Designing a minibinder against ComK

The target is the competence transcription factor ComK from Bacillota, possibly just one domain of it: MVKEDERMYHACLSTHNYLNEMCLMNGFSLKGRQEAFIYQMKTKKFIPVVVNISKQEVYFPTKSKKAHDCIWINYANIQNVMYYHSYCRISFKDGTFLDCDHPKRIRNSMHLIFRFLNKNTPF

The starting binder is a 94-residue miniprotein: QAFFFPNLGAGRFLRGSPEEWQEVLNRAAIQVQLYLYEKEEEEEEKTEEEKEELKEFKKELIEFLRKVRAYIKKNRNHEELLEKIDELIRMVEQ

The predicted pose of the binder on its target:
Amino acid sequence: MVKEDERMYHACLSTHNYLNEMCLMNGFSLKGRQEAFIYQMKTKKFIPVVVNISKQEVYFPTKSKKAHDCIWINYANIQNVMYYHSYCRISFKDGTFLDCDHPKRIRNSMHLIFRFLNKNTPF
Amino acid sequence: QAFFFPNLGAGRFLRGSPEEWQEVLNRAAIQVQLYLYEKEEEEEEKTEEEKEELKEFKKELIEFLRKVRAYIKKNRNHEELLEKIDELIRMVEQ
């Protein structure tokens, strides 16, 4: 196993295995977290994976998880999102960025995660 | 679950420092930009369901910002944070 910066790199594990291991380190399975999210938020697609609520570590996909080029984004790593007419730019805390050509999909995921965190994080 | 304290406020999560509250507000600002982007879409292109979801999003944002504002106001040393919160509320309410 090669140890890398876990926020941006999955070279040693499949995405599924990585997300499941992150969930297990926080006391839950990936399947259990997804089922709870579906139950609580009534969502039907692009299900975020909640890893750690207090740290706002929630992963969400840029497109269908079956797509070859799907990228899973850690909500906690986002510094800013700029929306343009046909795409959005997601800027991360390490200075990198990702351009997504489905801004409404990203918008919906960001809103969904915000709602989830507000319901599940007391002040 | 260890971070949920049903009888105690959010300050128990080590969110008392200006840096921690700045991070909370930075994340809220991202959500405000999302709201403004969706609001600026033409009304003809939105379904009634989408219009209702946007209204609820607005409500949730304002409620969140007001809760954070009330908490920070108890700590009178956070005037810059209060100004940022008021700016975000104005952006949503416009």

The site spans a helical stretch of ComK from about P103 to N120, the tail that follows it, and the region from Y75 to Y84. All structures and outcomes here are computed rather than measured, with each change judged by how a structure prediction model rates the interface. The model cannot place the starting binder with confidence. Each trial mutates the parent sequence, meaning the best design so far. Mutations always refer to the binder.

What does R27N, in the binder's first helix, do?

Result: The variant ranks worse and is dropped. Neither version docks convincingly, so there are no contacts to explain the difference.

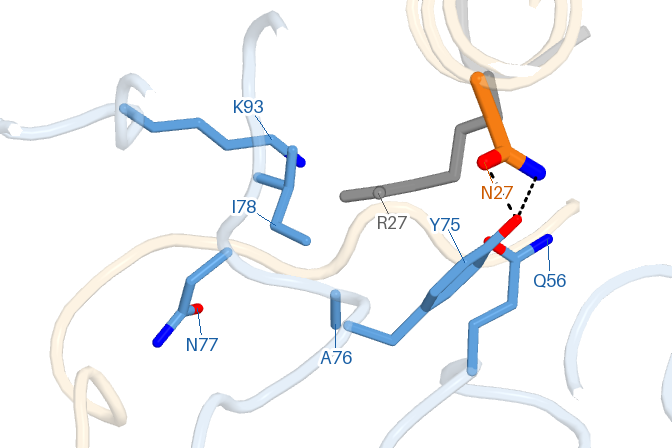
R27N near target Q56, Y75 and I78, with the old side chain gray, the new one orange and target residues blue. Each close-up shows one of several predicted models, with close polar atoms joined by dashes; only those that persist from model to model count as bonds in the text.

What happens with E38W in the first helix and K67R in the second?

Result: Predicted binding is greatly improved, and this becomes the parent sequence. The binder now has a well-defined pose. W38 lies against target R107 and H111, while R67 hydrogen-bonds to target N118 and the backbone of F123, also resting against the F123 ring. Tryptophan offers a broad face to arginine and histidine, and arginine can donate several hydrogen bonds, so either mutation could be responsible.

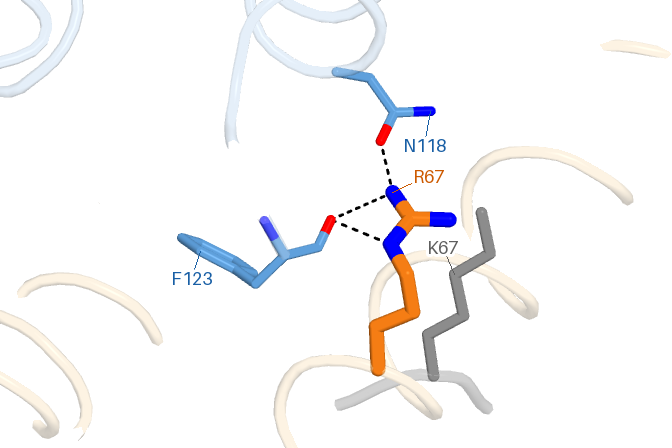
K67R with target N118 and F123.

How does the binder fare with W38E, plus L61M in the second helix?

Result: It scores far below the parent sequence. E38 forms a salt bridge with target R107 but gives up H111, and binder E50 loses its own bridge to R107. M61 touches target F114, as the leucine did. A charge pair seems a poor substitute for the large ring, though L61M may share the blame.

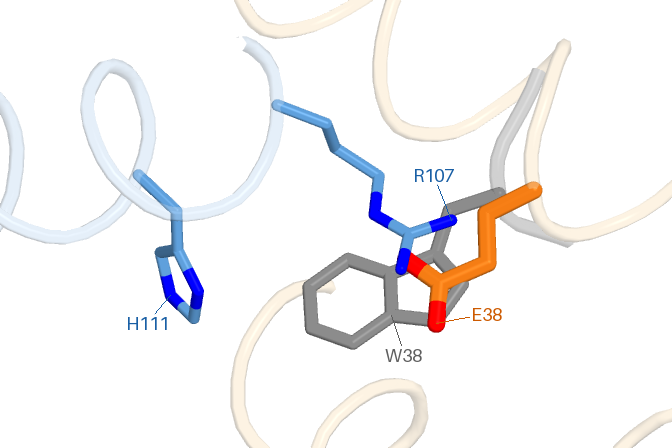
W38E with target R107 and H111.

What about F3L, in the N-terminal loop, with R67E?

Result: The pair is expected to hurt. F3 only grazed target F28, and L3 has no lasting contact. E67 stays against target F123 but lacks arginine's hydrogen bonds, and the binder shifts, pulling its L61 off target F114. The lost donor is the likelier cause, although it is not tested alone.

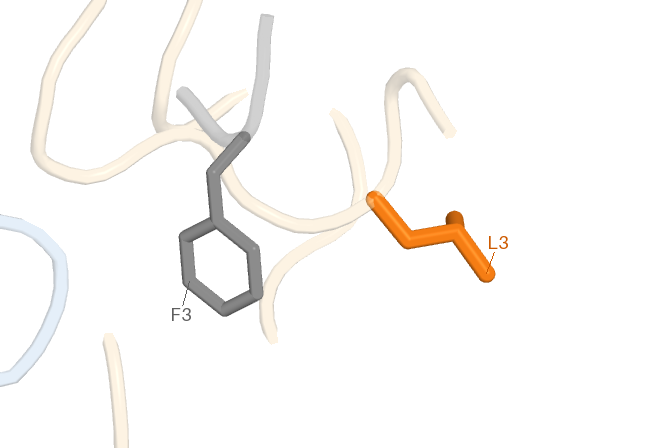
F3L, with the old binder laid onto the new pose and no target residue close enough to draw.

How does Y37M, in the first helix, compare?

Result: It ranks worse. Both side chains rest against target Y83, so the contacts do not explain the drop.

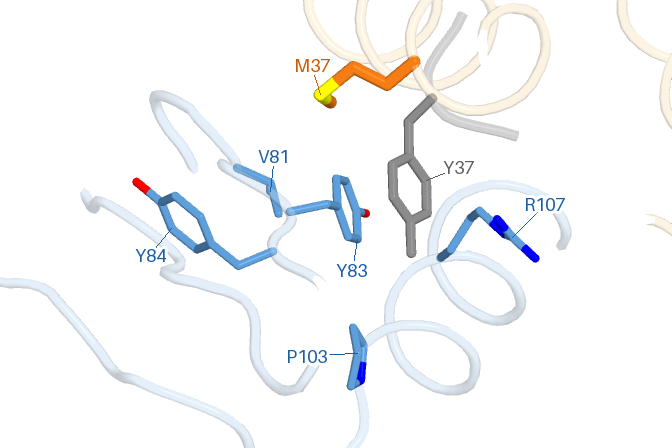
Y37M near target Y83, Y84 and R107.

What is the effect of L34K, also in the first helix?

Result: The binder is far less likely to bind, by the model, and no reliable pose remains. L34 nestles among target Y83, R107, M110 and H111. Lysine would put a positive charge in this partly greasy pocket, right beside an arginine, which probably makes it a poor fit.

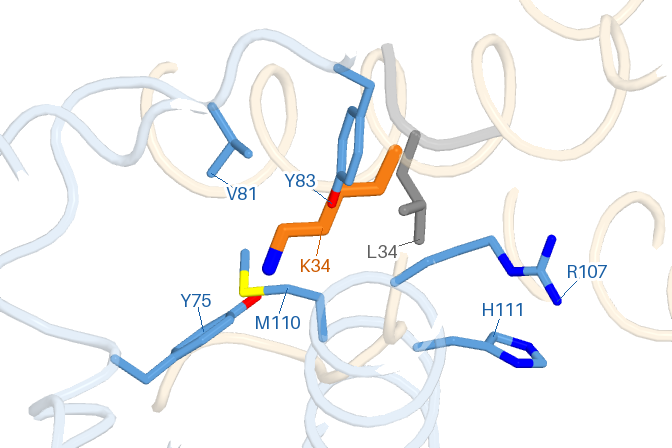
L34K near target Y83, R107, M110 and H111, with the variant laid onto the earlier design's pose.

What follows from combining L34Y, W38L and, in the second helix, F64Y?

Result: Predicted binding is sharply reduced, and the model can no longer place the binder. The mutations enlarge the pocket residue, shrink the ring against target R107 and H111, and add a hydroxyl where F64 met target F114 and F123. Any of them could be at fault.

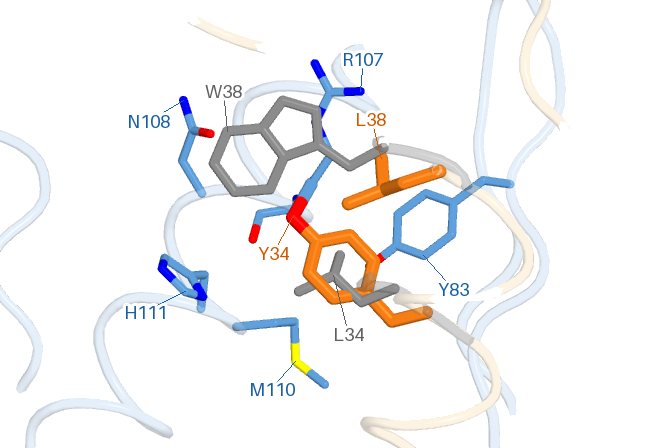
L34Y and W38L near target Y83, R107, M110 and H111.

What do F64D and Y71M, both in the second helix, do together?

Result: They rank far worse. D64 stays by target F114 and forms a salt bridge with R115, but leaves F123, which M71 touches as the tyrosine did. The pose moves, separating binder I30 from target I78 and Q79. Putting a charge between aromatic rings is a plausible cause, though Y71M is not ruled out.

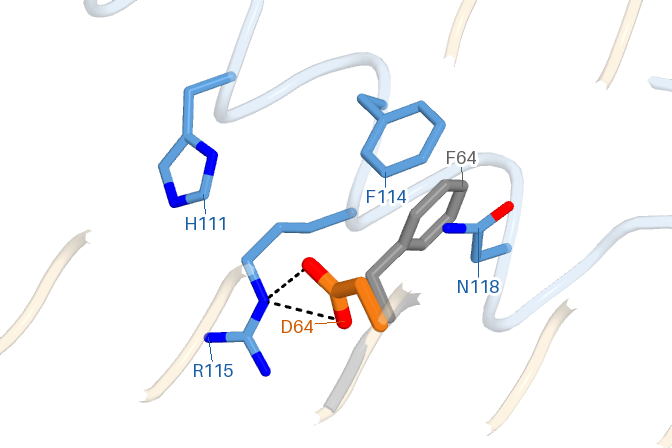
F64D near target F114 and R115, with the old binder laid onto the new pose.

And L34Q with L61I?

Result: The variant scores below the parent sequence. Q34 hydrogen-bonds to target Y83 and the backbone of V81, but no longer reaches R107, M110 or H111. I61 keeps the contact with target F114. As the binder shifts, its W38 loses target H111. The new polar bonds apparently fail to replace leucine's nonpolar fit, with the share of L61I unknown.

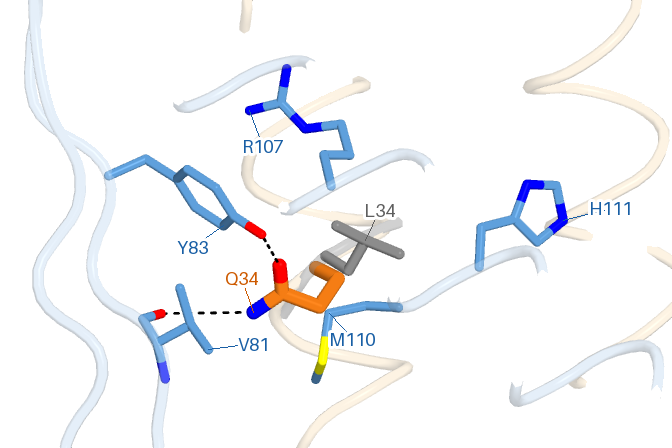
L34Q with target V81, Y83, R107, M110 and H111.

How does Y37K fare?

Result: Predicted binding is reduced. Lysine only brushes target Y83, where tyrosine sat firmly. Binder L34 also loses target H111, and binder R67 its bond to the F123 backbone. The thinner contact may matter, as may a positive charge near target R107.

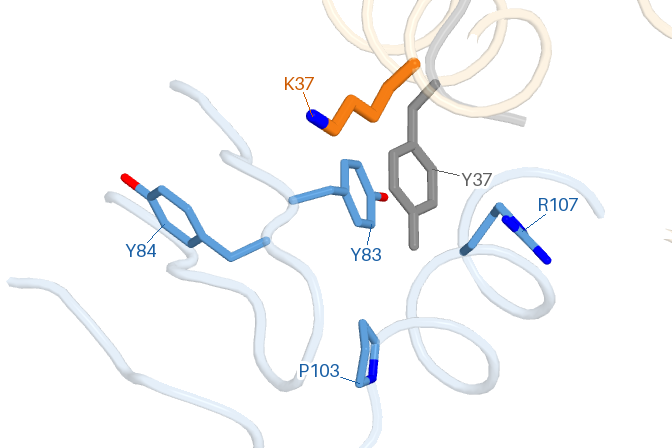
Y37K near target Y83 and R107.

What does A10L do in the N-terminal loop?

Result: It is expected to hurt. A10 sits against target P122, whereas leucine holds no contact. The pose changes, and binder F64 and V68 come away from target F123. There may be too little room here for a larger side chain.

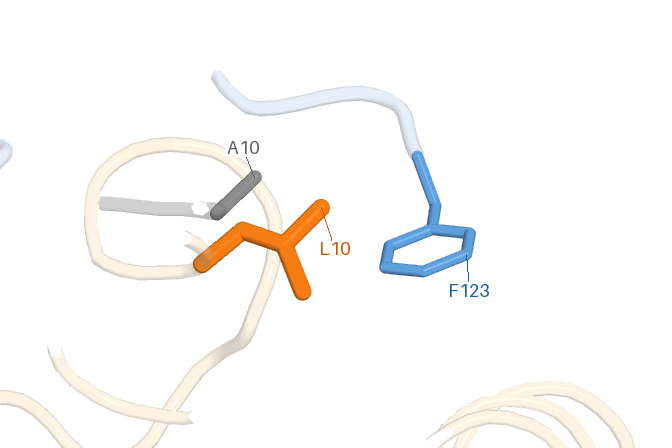
A10L near target F123, with the old binder laid onto the new pose.

What happens with I30L in the first helix, and E53Q and L61R in the second?

Result: The combination ranks worse. L30 meets target N80 instead of I78 and Q79, position 53 loses a faint contact with target H111, and R61 still lies against target F114. The binder moves, and its L34 leaves target R107. Altered branching at 30 or the new charge at 61 could each disturb the fit.

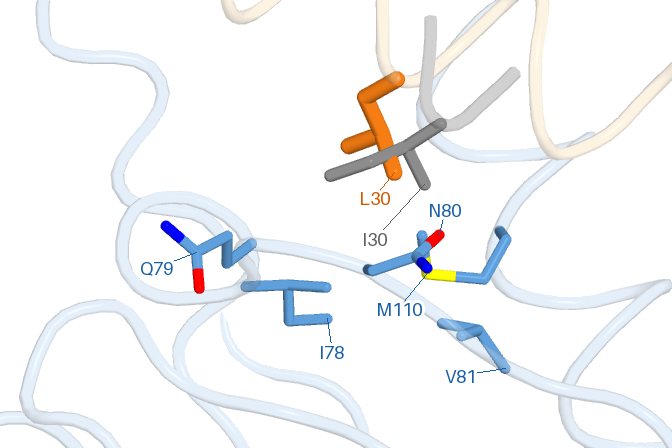
I30L near target I78, Q79 and N80.

What about L34Y together with E50K, in the second helix?

Result: The model finds this variant much less likely to bind and cannot settle on a pose. Tyrosine may crowd the leucine's pocket, while E50K turns a salt-bridge partner of target R107 into a like charge. Their effects cannot be separated.

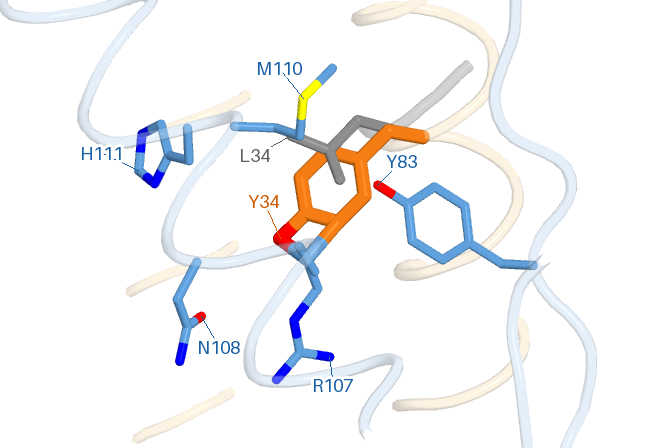
L34Y near target Y83, R107, M110 and H111.

How do Q1S and P6S, in the N-terminal loop, fare with Y37E?

Result: Predicted binding is essentially unchanged. Positions 1 and 6 stay clear of the target, and E37 still touches target Y83, although binder L34 loses target H111. A ring at 37 therefore seems dispensable in this combination. Glutamate may suit the neighborhood of target R107 better than methionine or lysine, but no salt bridge appears to confirm that.

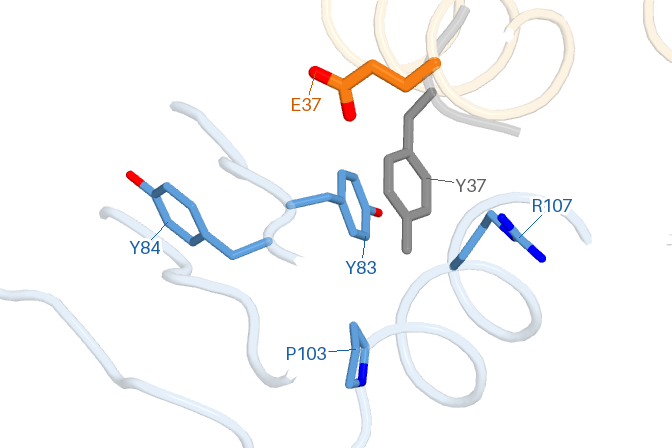
Y37E near target Y83 and R107.

What is the effect of F4V, in the same loop?

Result: It ranks about level, and the parent sequence stays. A glancing contact with target F28 disappears, and binder E45 gains a salt bridge to target K104. Position 4 seems to contribute little.

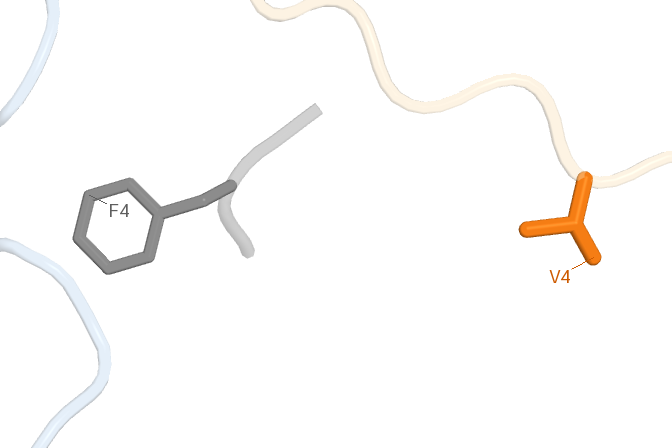
F4V, with the old binder laid onto the new pose and no target residue close enough to draw.

How does Y71I compare?

Result: Predicted binding is improved, and the mutation is carried forward. Isoleucine lies against target F123, as tyrosine did. The pose adjusts, and binder R67 loses its bond to the F123 backbone. A compact nonpolar side chain may sit more comfortably there, but the contacts alone do not explain the gain.

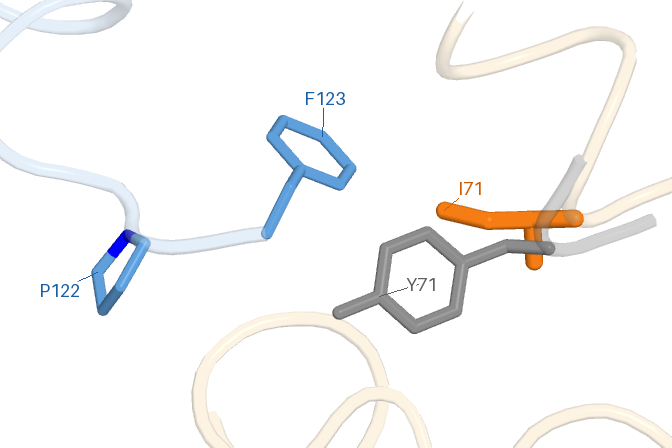
Y71I with target P122 and F123.

What does F57H, in the second helix, do?

Result: It scores below the new parent sequence. Histidine keeps phenylalanine's contacts with target H111 and F114, but the binder shifts, its L61 leaving target F114 and its F64 leaving F123. The smaller, more polar ring probably supports this hydrophobic patch less well.

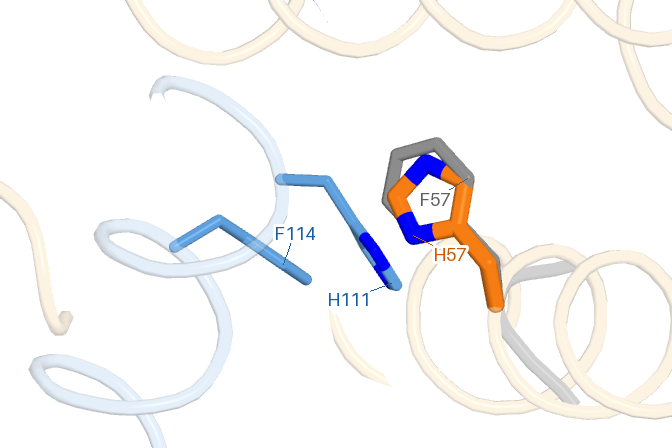
F57H with target H111 and F114.

What comes of F13W in the N-terminal loop, Q31A in the first helix and E60D in the second?

Result: The set is expected to help and becomes the parent sequence. W13 lightly touches target P122, where phenylalanine had no stable contact. A31 stays against target F114 but gives up glutamine's hydrogen bonds to Y75 and the M110 backbone. D60 skims target F114 and N118, no longer R115. In the shifted pose, binder N26 hydrogen-bonds to the backbone of target I78. Alanine may let the helix settle closer, but no single mutation can be credited.

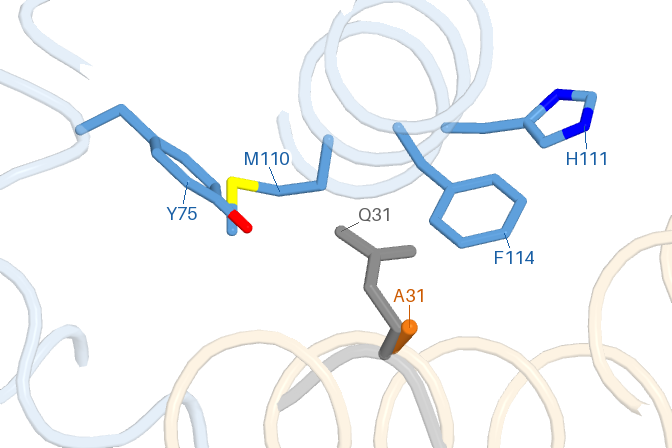
Q31A near target Y75, M110 and F114.

The best design overall carries F13W, Q31A, E38W, E60D, K67R and Y71I, and ranks far better than the start, with a confidently predicted interface: QAFFFPNLGAGRWLRGSPEEWQEVLNRAAIAVQLYLYWKEEEEEEKTEEEKEELKEFKKDLIEFLRRVRAIIKKNRNHEELLEKIDELIRMVEQ

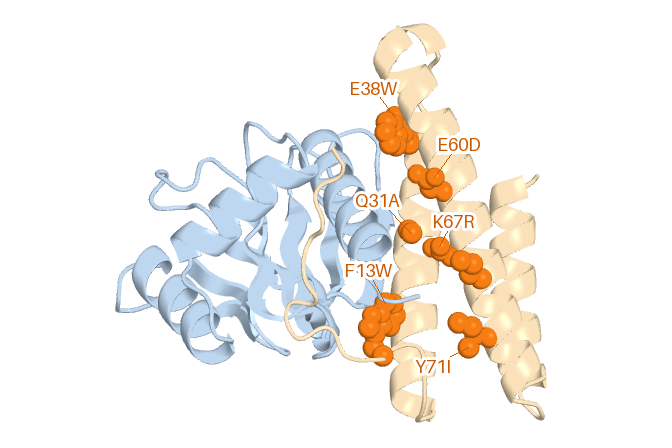
The final complex, with the target pale blue, the binder pale orange and side chains that differ from the start as orange spheres.

What does ComK want from a binder?

The predictions favor a largely nonpolar face built from both binder helices. In the first, they favor leucine at 34 against target R107, M110 and H111, tryptophan at 38 over R107 and H111, and isoleucine at 30 against I78 and Q79. Target F114 is covered by binder A31, F57, L61 and F64, while target F123 takes isoleucine at 71 and arginine at 67, which also hydrogen-bonds to N118. Support is most direct at 34, 57 and 71, which were each mutated alone.

Around this core, the modelled complex pairs acidic binder residues with target bases: E41 and E50 with R107, E45 with K104, and E23 with K93. Binder positions 1, 4 and 6 look tolerant.

The predictions argue against lysine at 34, methionine or lysine at 37, bulk at 10 and a more polar ring at 57. On the weaker evidence of combined mutations, they also disfavor glutamine or tyrosine at 34, acids at 38, 64 or 67, and lysine at 50. Here, a new salt bridge or hydrogen bond is generally not expected to repay the loss of a well-fitted nonpolar contact.